# Nanobody swaps against a thioredoxin domain-containing protein

The target is a thioredoxin domain-containing protein from the Parcubacteria group: MKLLKFGAVWCKECLVMKPMWAEIEEEIPELASEYYEADDNPEILKKYSVSDVPAFIFLDKEGTEILRLQGLQSKEELVKIVKENLDK

The starting nanobody, numbered sequentially along its chain, is: EVQLAESGGGLVEPGGSLRLSCAASGRTSSILTMGWGRQAPGKQRELVATIFSDGSTIYVDSVKGRFTISRDNAKNTVYLQMNSLKPEDTAVYYCNARIEIRRGRQEVSWGQGTQVTVSS

Folding the sequences together gives this model.
Amino acid sequence: MKLLKFGAVWCKECLVMKPMWAEIEEEIPELASEYYEADDNPEILKKYSVSDVPAFIFLDKEGTEILRLQGLQSKEELVKIVKENLDK
Amino acid sequence: EVQLAESGGGLVEPGGSLRLSCAASGRTSSILTMGWGRQAPGKQRELVATIFSDGSTIYVDSVKGRFTISRDNAKNTVYLQMNSLKPEDTAVYYCNARIEIRRGRQEVSWGQGTQVTVSS
Repeated sequence: MKLLKFGAVWCKECLVMKPMWAEIEEEIPELASEYYEADDNPEILKKYSVSDVPAFIFLDKEGTEILRLQGLQSKEELVKIVKENLDK
Repeated sequence: EVQLAESGGGLVEPGGSLRLSCAASGRTSSILTMGWGRQAPGKQRELVATIFSDGSTIYVDSVKGRFTISRDNAKNTVYLQMNSLKPEDTAVYYCNARIEIRRGRQEVSWGQGTQVTVSS
């Protein structure tokens, strides 16, 4: 499983989510993730149909989208989702 | 919760046509979009065509003008009409449905796939 994180420097919700993801990634070091700044990556936003930030897209080992989250999320829910999908 | 069943794949010569079908069952009222992806050997799966609830469509550039996605709302079925097929269209084609679980969470269901082979 690979996580794609989309955010922007002007995005207030992204400022909340960044440190939350940092904590999760420290607790689950096997989580592979990539971060994309929206203003610098218009082609990647188009590829994944990302219209709003923050957005979090979960891909399986073959690059197929499993699920996506948009907006503020609780750490508890994110940890549950990561653990349920980590081996995919 | 949503099950997808594809059909219509096969072997066809370059320049030929095929029509794929995908029937959705289960909690179909939660479906936001339906569409098709494909995976060629050794490549990642790519989205090919999507039809939205308002009837609008999007296509990957490599199939524009050749492929048409359509929907029969009464049957919860989507179709992919593939014309002017090329060897590079050879792939396993997968139906997909994007489903709203809650505000801010969407999941994607995928079918089992149907093989399309374009070869002389």

All structures and binding effects here are computed predictions, not experimental measurements.

1. The first variant is p.Glu107Leu, in the nanobody's CDR3 loop, where the glutamate rests against target Leu67. The swap is expected to reduce affinity sharply. Leucine keeps that contact, but binder Arg98 loses its salt bridge to target Glu65, which may outweigh several new contacts outside the loop.

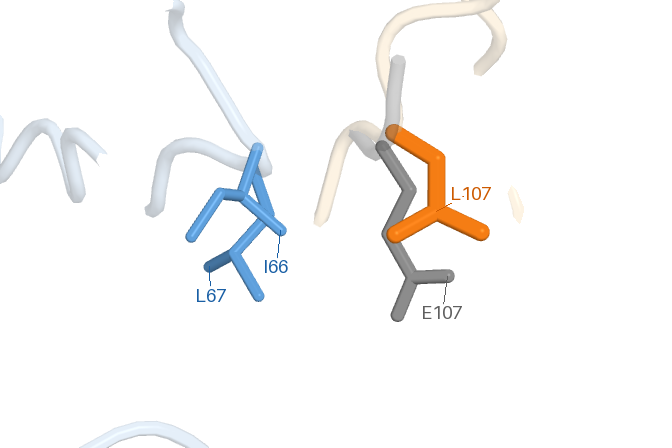
The p.Glu107Leu swap beside target Ile66 and Leu67, with the old side chain gray, the new one orange and target residues blue. Throughout, dashed lines are the polar contacts of just the one model drawn; only those that persist from model to model count as bonds in the text.

2. Also in CDR3, p.Arg102Leu replaces an arginine that hydrogen-bonds to target Gln73 and forms a salt bridge with Glu77. A large drop in affinity is expected. The model cannot place this variant reliably, plausibly because leucine can supply neither polar interaction.

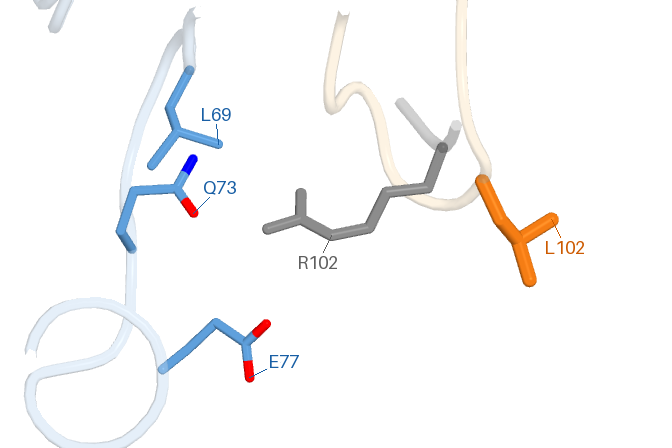
The p.Arg102Leu swap with target Leu69, Gln73 and Glu77.

3. The swap p.Arg98Asp reverses a CDR3 charge that pairs with target Glu65 but also lies near the positive Arg68. Expected affinity falls steeply. No dependable binding pose emerges; aspartate probably just trades repulsion from Arg68 for repulsion from Glu65.

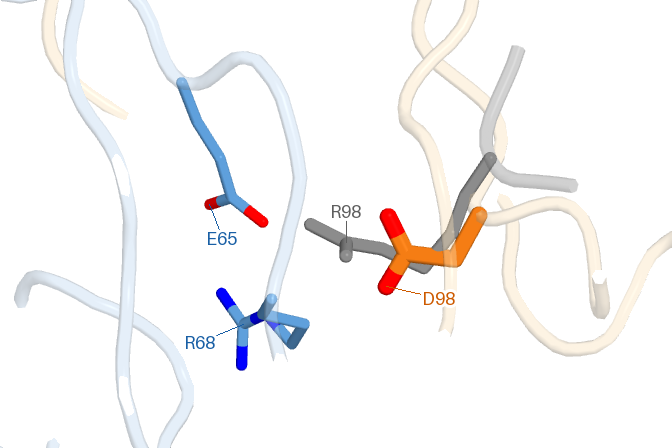
The p.Arg98Asp swap with target Glu65 and Arg68.

4. With p.Val108Leu, a CDR3 residue that leans on target Glu65 and makes a backbone hydrogen bond with Ile66 grows by one carbon. This is expected to reduce affinity. Leucine still touches Glu65, but the backbone bond disappears, as do the links from binder Arg102 to target Gln73 and binder Arg105 to target Glu77. The different shape may unsettle the loop.

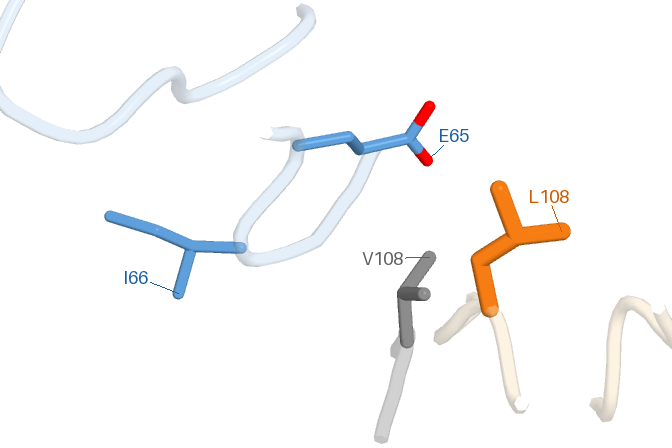
The p.Val108Leu swap with target Glu65 and Ile66.

5. Next, p.Arg98His revisits the arginine near target Glu65 and Arg68. The swap is expected to enhance affinity, and this variant becomes the incumbent. Histidine lies against both residues and hydrogen-bonds to each. Mostly neutral and able to donate and accept hydrogen bonds, its ring seems well suited to oppositely charged neighbors.

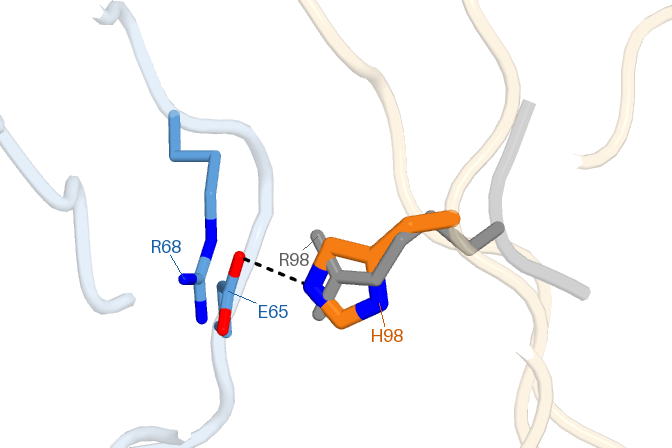
The p.Arg98His swap with target Glu65 and Arg68.

6. In p.His98Leu, a hydrocarbon side chain replaces the ring bridging target Glu65 and Arg68. Affinity is expected to suffer badly. The nanobody shifts position, leaving Leu98 against target Leu15 and Lys18, which suggests that the original site needs hydrogen bonding as well as bulk.

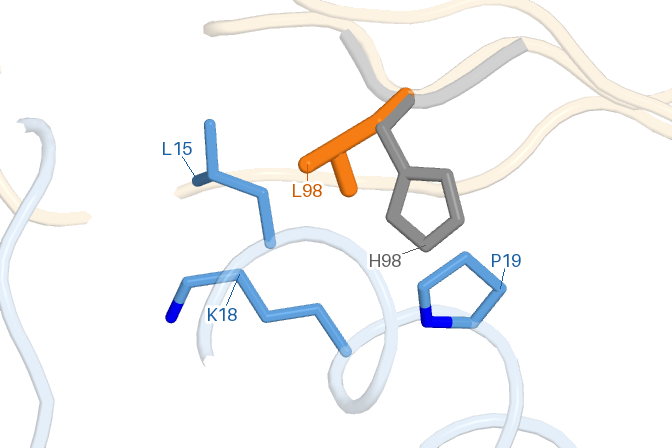
The p.His98Leu swap with target Leu15, Lys18 and Pro19, with the old binder laid onto the new pose.

7. The pair p.Thr50Phe/p.Arg105Trp changes a CDR2 threonine that hydrogen-bonds to target Ser49 and a CDR3 arginine that lies across target Leu69 and Ile81. Together they are expected to reduce affinity greatly. The binding pose becomes uncertain. Either aromatic could crowd the interface, and phenylalanine lacks threonine's hydroxyl, but their effects cannot be separated.

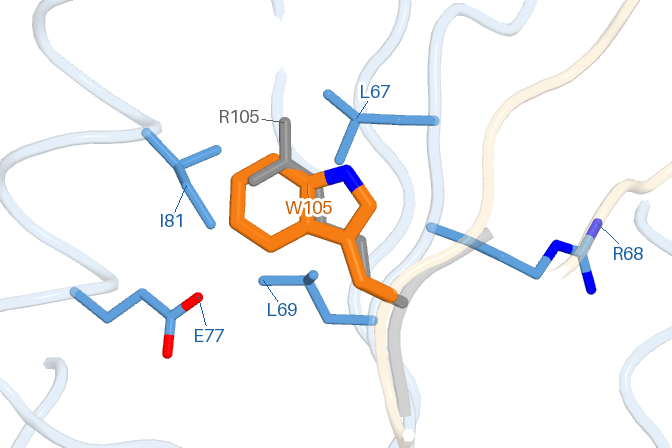
The p.Arg105Trp swap near target Leu69, Glu77 and Ile81, with the variant laid onto the earlier design's pose.

8. The swap p.Gly104Met adds a side chain to a CDR3 residue whose backbone hydrogen-bonds to target Gln70 and Gln73. The expected loss of affinity is large. Both bonds survive and methionine settles against Gln70, although binder Arg102 lets go of target Gln73. The contacts explain little; the loop may need glycine's unusual backbone freedom.

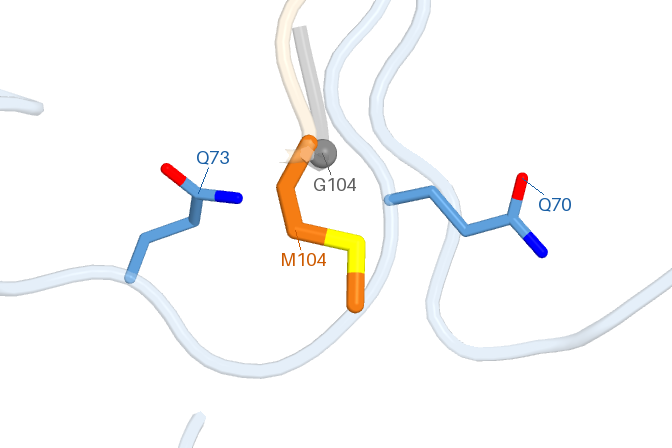
The p.Gly104Met swap with target Gln70 and Gln73.

9. With p.Arg102Glu, the residue that engages target Gln73 and Glu77 turns negative. The change is expected to reduce affinity. Both interactions vanish and the new glutamate sits near Glu77, so this site probably prefers a positive partner.

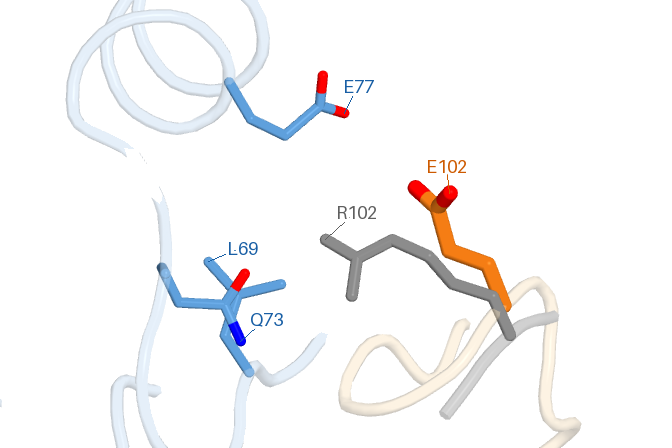
The p.Arg102Glu swap with target Leu69, Gln73 and Glu77.

10. The variant p.Arg105Ser shortens the side chain covering target Leu69 and Ile81. Much weaker binding is expected. Serine only grazes target Arg68 and Leu69, and is probably too small and polar to cover this hydrophobic patch as arginine's long carbon stem does.

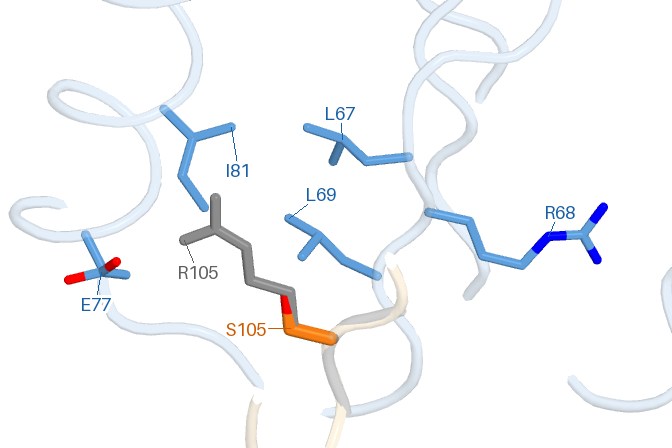
The p.Arg105Ser swap near target Arg68, Leu69 and Ile81.

11. In CDR2, p.Tyr59Val replaces a tyrosine that only brushes target Lys46. Affinity is expected to rise, making this the incumbent, with His98 retained. Valine is just as peripheral, but framework residues gain hydrogen bonds: binder Gln44 to the backbone of target Lys61, and binder Arg45 to target Glu62 and Thr64. The benefit may be indirect, through how the nanobody sits.

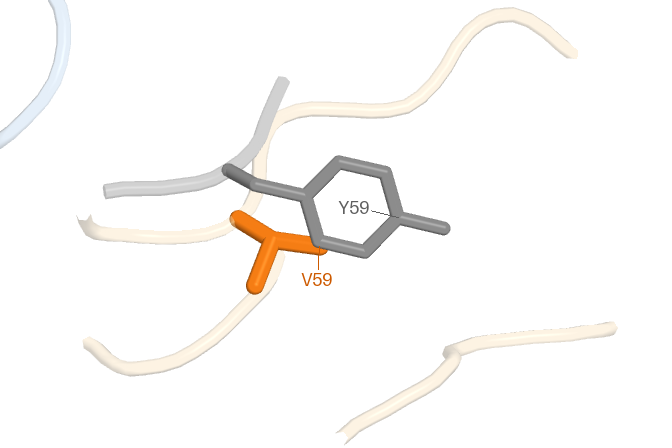
The p.Tyr59Val swap, with no target residue close enough to be drawn.

12. The swap p.Gly104Asn returns to the glycine whose backbone bonds to target Gln70 and Gln73. It is expected to reduce affinity substantially. Asparagine preserves those bonds and touches Gln70, but the framework hydrogen bonds just gained are lost. Even a small polar side chain may alter the loop's fit.

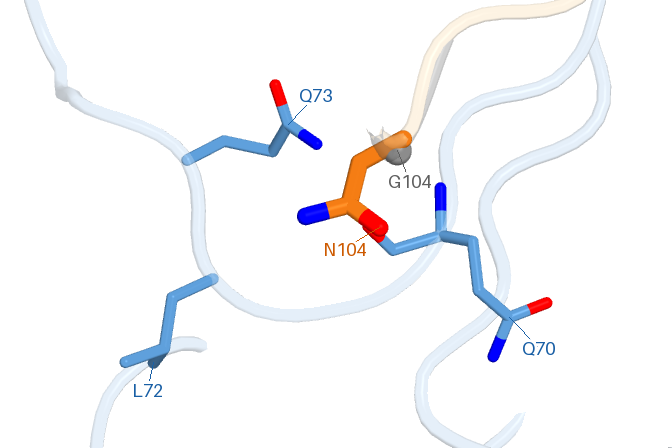
The p.Gly104Asn swap with target Gln70, Leu72 and Gln73.

13. Two CDR3 swaps arrive together in p.Arg105Val/p.Glu107Met. In the incumbent, the arginine covers target Leu69 and Ile81 and forms a salt bridge with Glu77, while the glutamate makes only glancing contact with target Ile66 and Leu67. The pair is expected to enhance affinity, and both carry forward. Val105 meets Leu69 and Met107 meets Leu67. This hydrophobic pairing may compensate for losing the salt bridge, the Ile81 contact and the recent framework bonds, though neither swap can be credited alone.

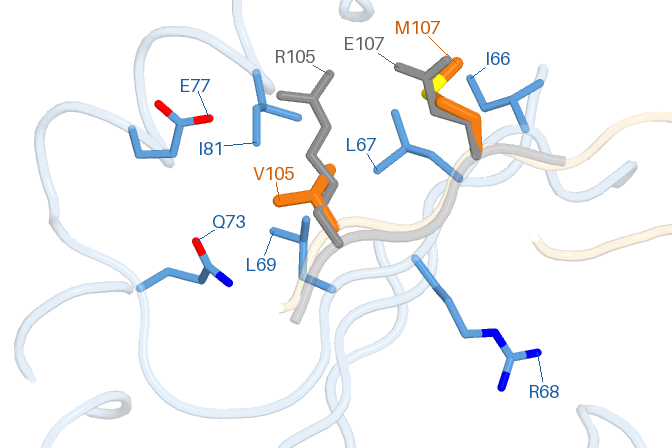
The p.Arg105Val/p.Glu107Met swaps near target Leu67, Leu69, Glu77 and Ile81.

14. With p.Gly104Tyr, an aromatic residue takes the place of the glycine bonded to target Gln70 and Gln73. Expected affinity declines. Tyrosine keeps the Gln70 backbone bond and rests against that residue, but loses the Gln73 bond. Three dissimilar replacements now point to a preference for having no side chain here.

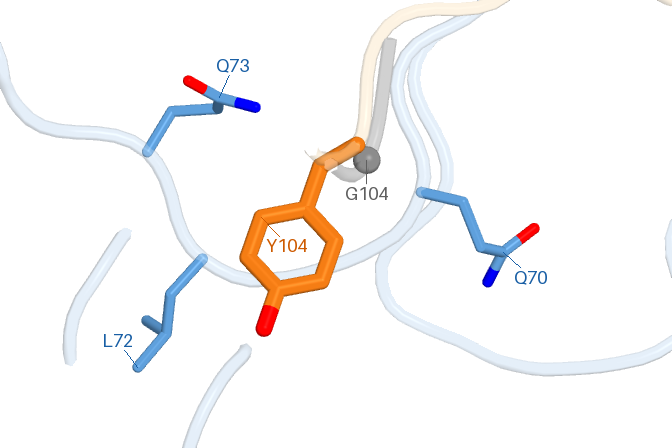
The p.Gly104Tyr swap with target Gln70, Leu72 and Gln73.

15. The variant p.Ile58Tyr/p.Arg102Lys alters a CDR2 isoleucine lying against target Lys46 and Ser49, along with the arginine paired with target Glu77. A steep fall in affinity is expected. Lysine keeps the salt bridge, while tyrosine trades Ser49 for target Lys47. Binder Thr50 and Phe52 lose their packing on target Ser49 and Ser51, and binder Asp61 loses its salt bridge to target Lys46. The bulky tyrosine may displace CDR2, but lysine could also contribute.

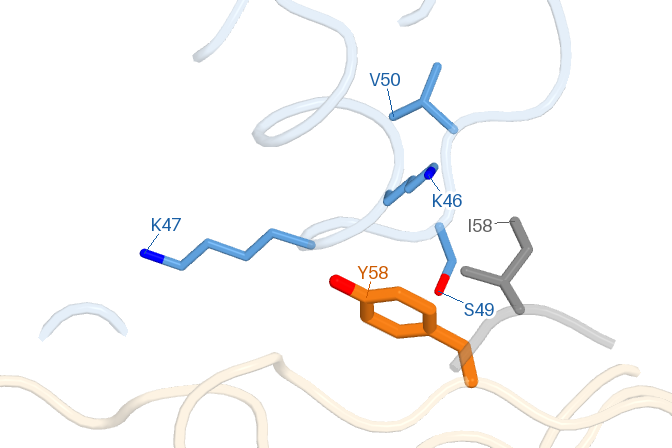
The p.Ile58Tyr swap with target Lys46, Lys47, Ser49 and Val50.

16. In p.Thr50Ser/p.Val108Phe, the threonine hydrogen-bonded to target Ser49 shrinks, and the valine nestled against target Glu65 and Ile66 grows. The combination is expected to reduce affinity heavily. Both positions keep their hydrogen bonds but lose packing, on Ser49 and Ile66 respectively. Binder Gln44, Arg45 and Trp110 also lose contacts with target Glu62, Thr64 and Glu65. Either swap could be loosening the fit.

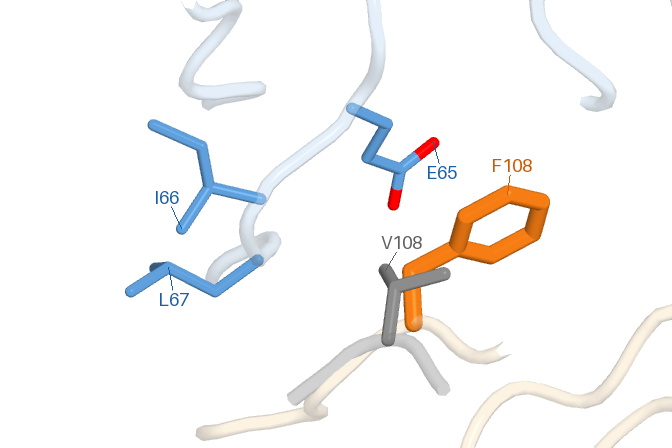
The p.Val108Phe swap with target Glu65, Ile66 and Leu67.

The best design overall is variant 13, which carries p.Arg98His/p.Tyr59Val/p.Arg105Val/p.Glu107Met. It has a confidently modelled interface and is expected to bind far more strongly than the starting nanobody.

Its sequence is: EVQLAESGGGLVEPGGSLRLSCAASGRTSSILTMGWGRQAPGKQRELVATIFSDGSTIVVDSVKGRFTISRDNAKNTVYLQMNSLKPEDTAVYYCNAHIEIRRGVQMVSWGQGTQVTVSS

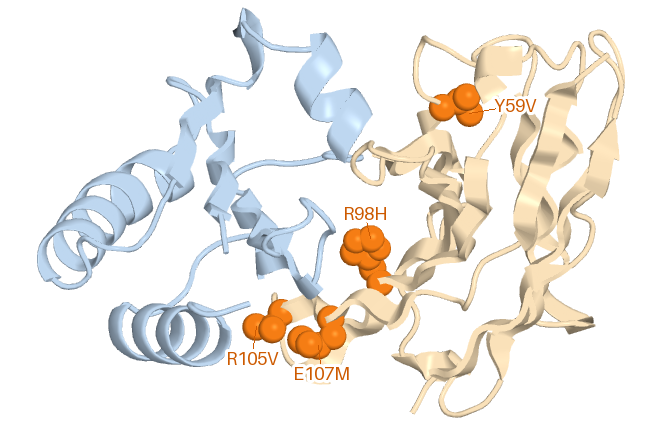
The final complex, with the target pale blue, the binder pale orange and side chains that differ from the start as orange spheres.

For this target, the predictions favor a CDR3 that runs along an exposed strand, with the backbones of binder Gly104, Gln106 and Val108 bonded to target Gln70, Arg68 and Ile66. They favor glycine at 104 and compact valine at 108. Histidine suits position 98, between target Glu65 and Arg68, and arginine suits 102, opposite target Glu77. Valine at 105 and methionine at 107 together cover target Leu69 and Leu67.

Outside CDR3, the favored design keeps binder Thr50, Phe52 and Ile58 against the target's Lys46 to Ser51 stretch, pairs binder Asp61 with target Lys46, and has valine at peripheral position 59. Framework residues Gln44, Arg45 and Trp110 hold the target's Glu62 to Glu65 loop.

The predictions argue against acidic or purely hydrophobic residues at 98 and 102, serine at 105, and added bulk at 104 or 108. Aromatics at 50, 58 and 105 look risky, though each is tested only in a pair. Hydrophobicity alone is no guarantee either: leucine at 107 touches target Leu67 just as methionine does, yet in the starting design it is expected to reduce affinity sharply.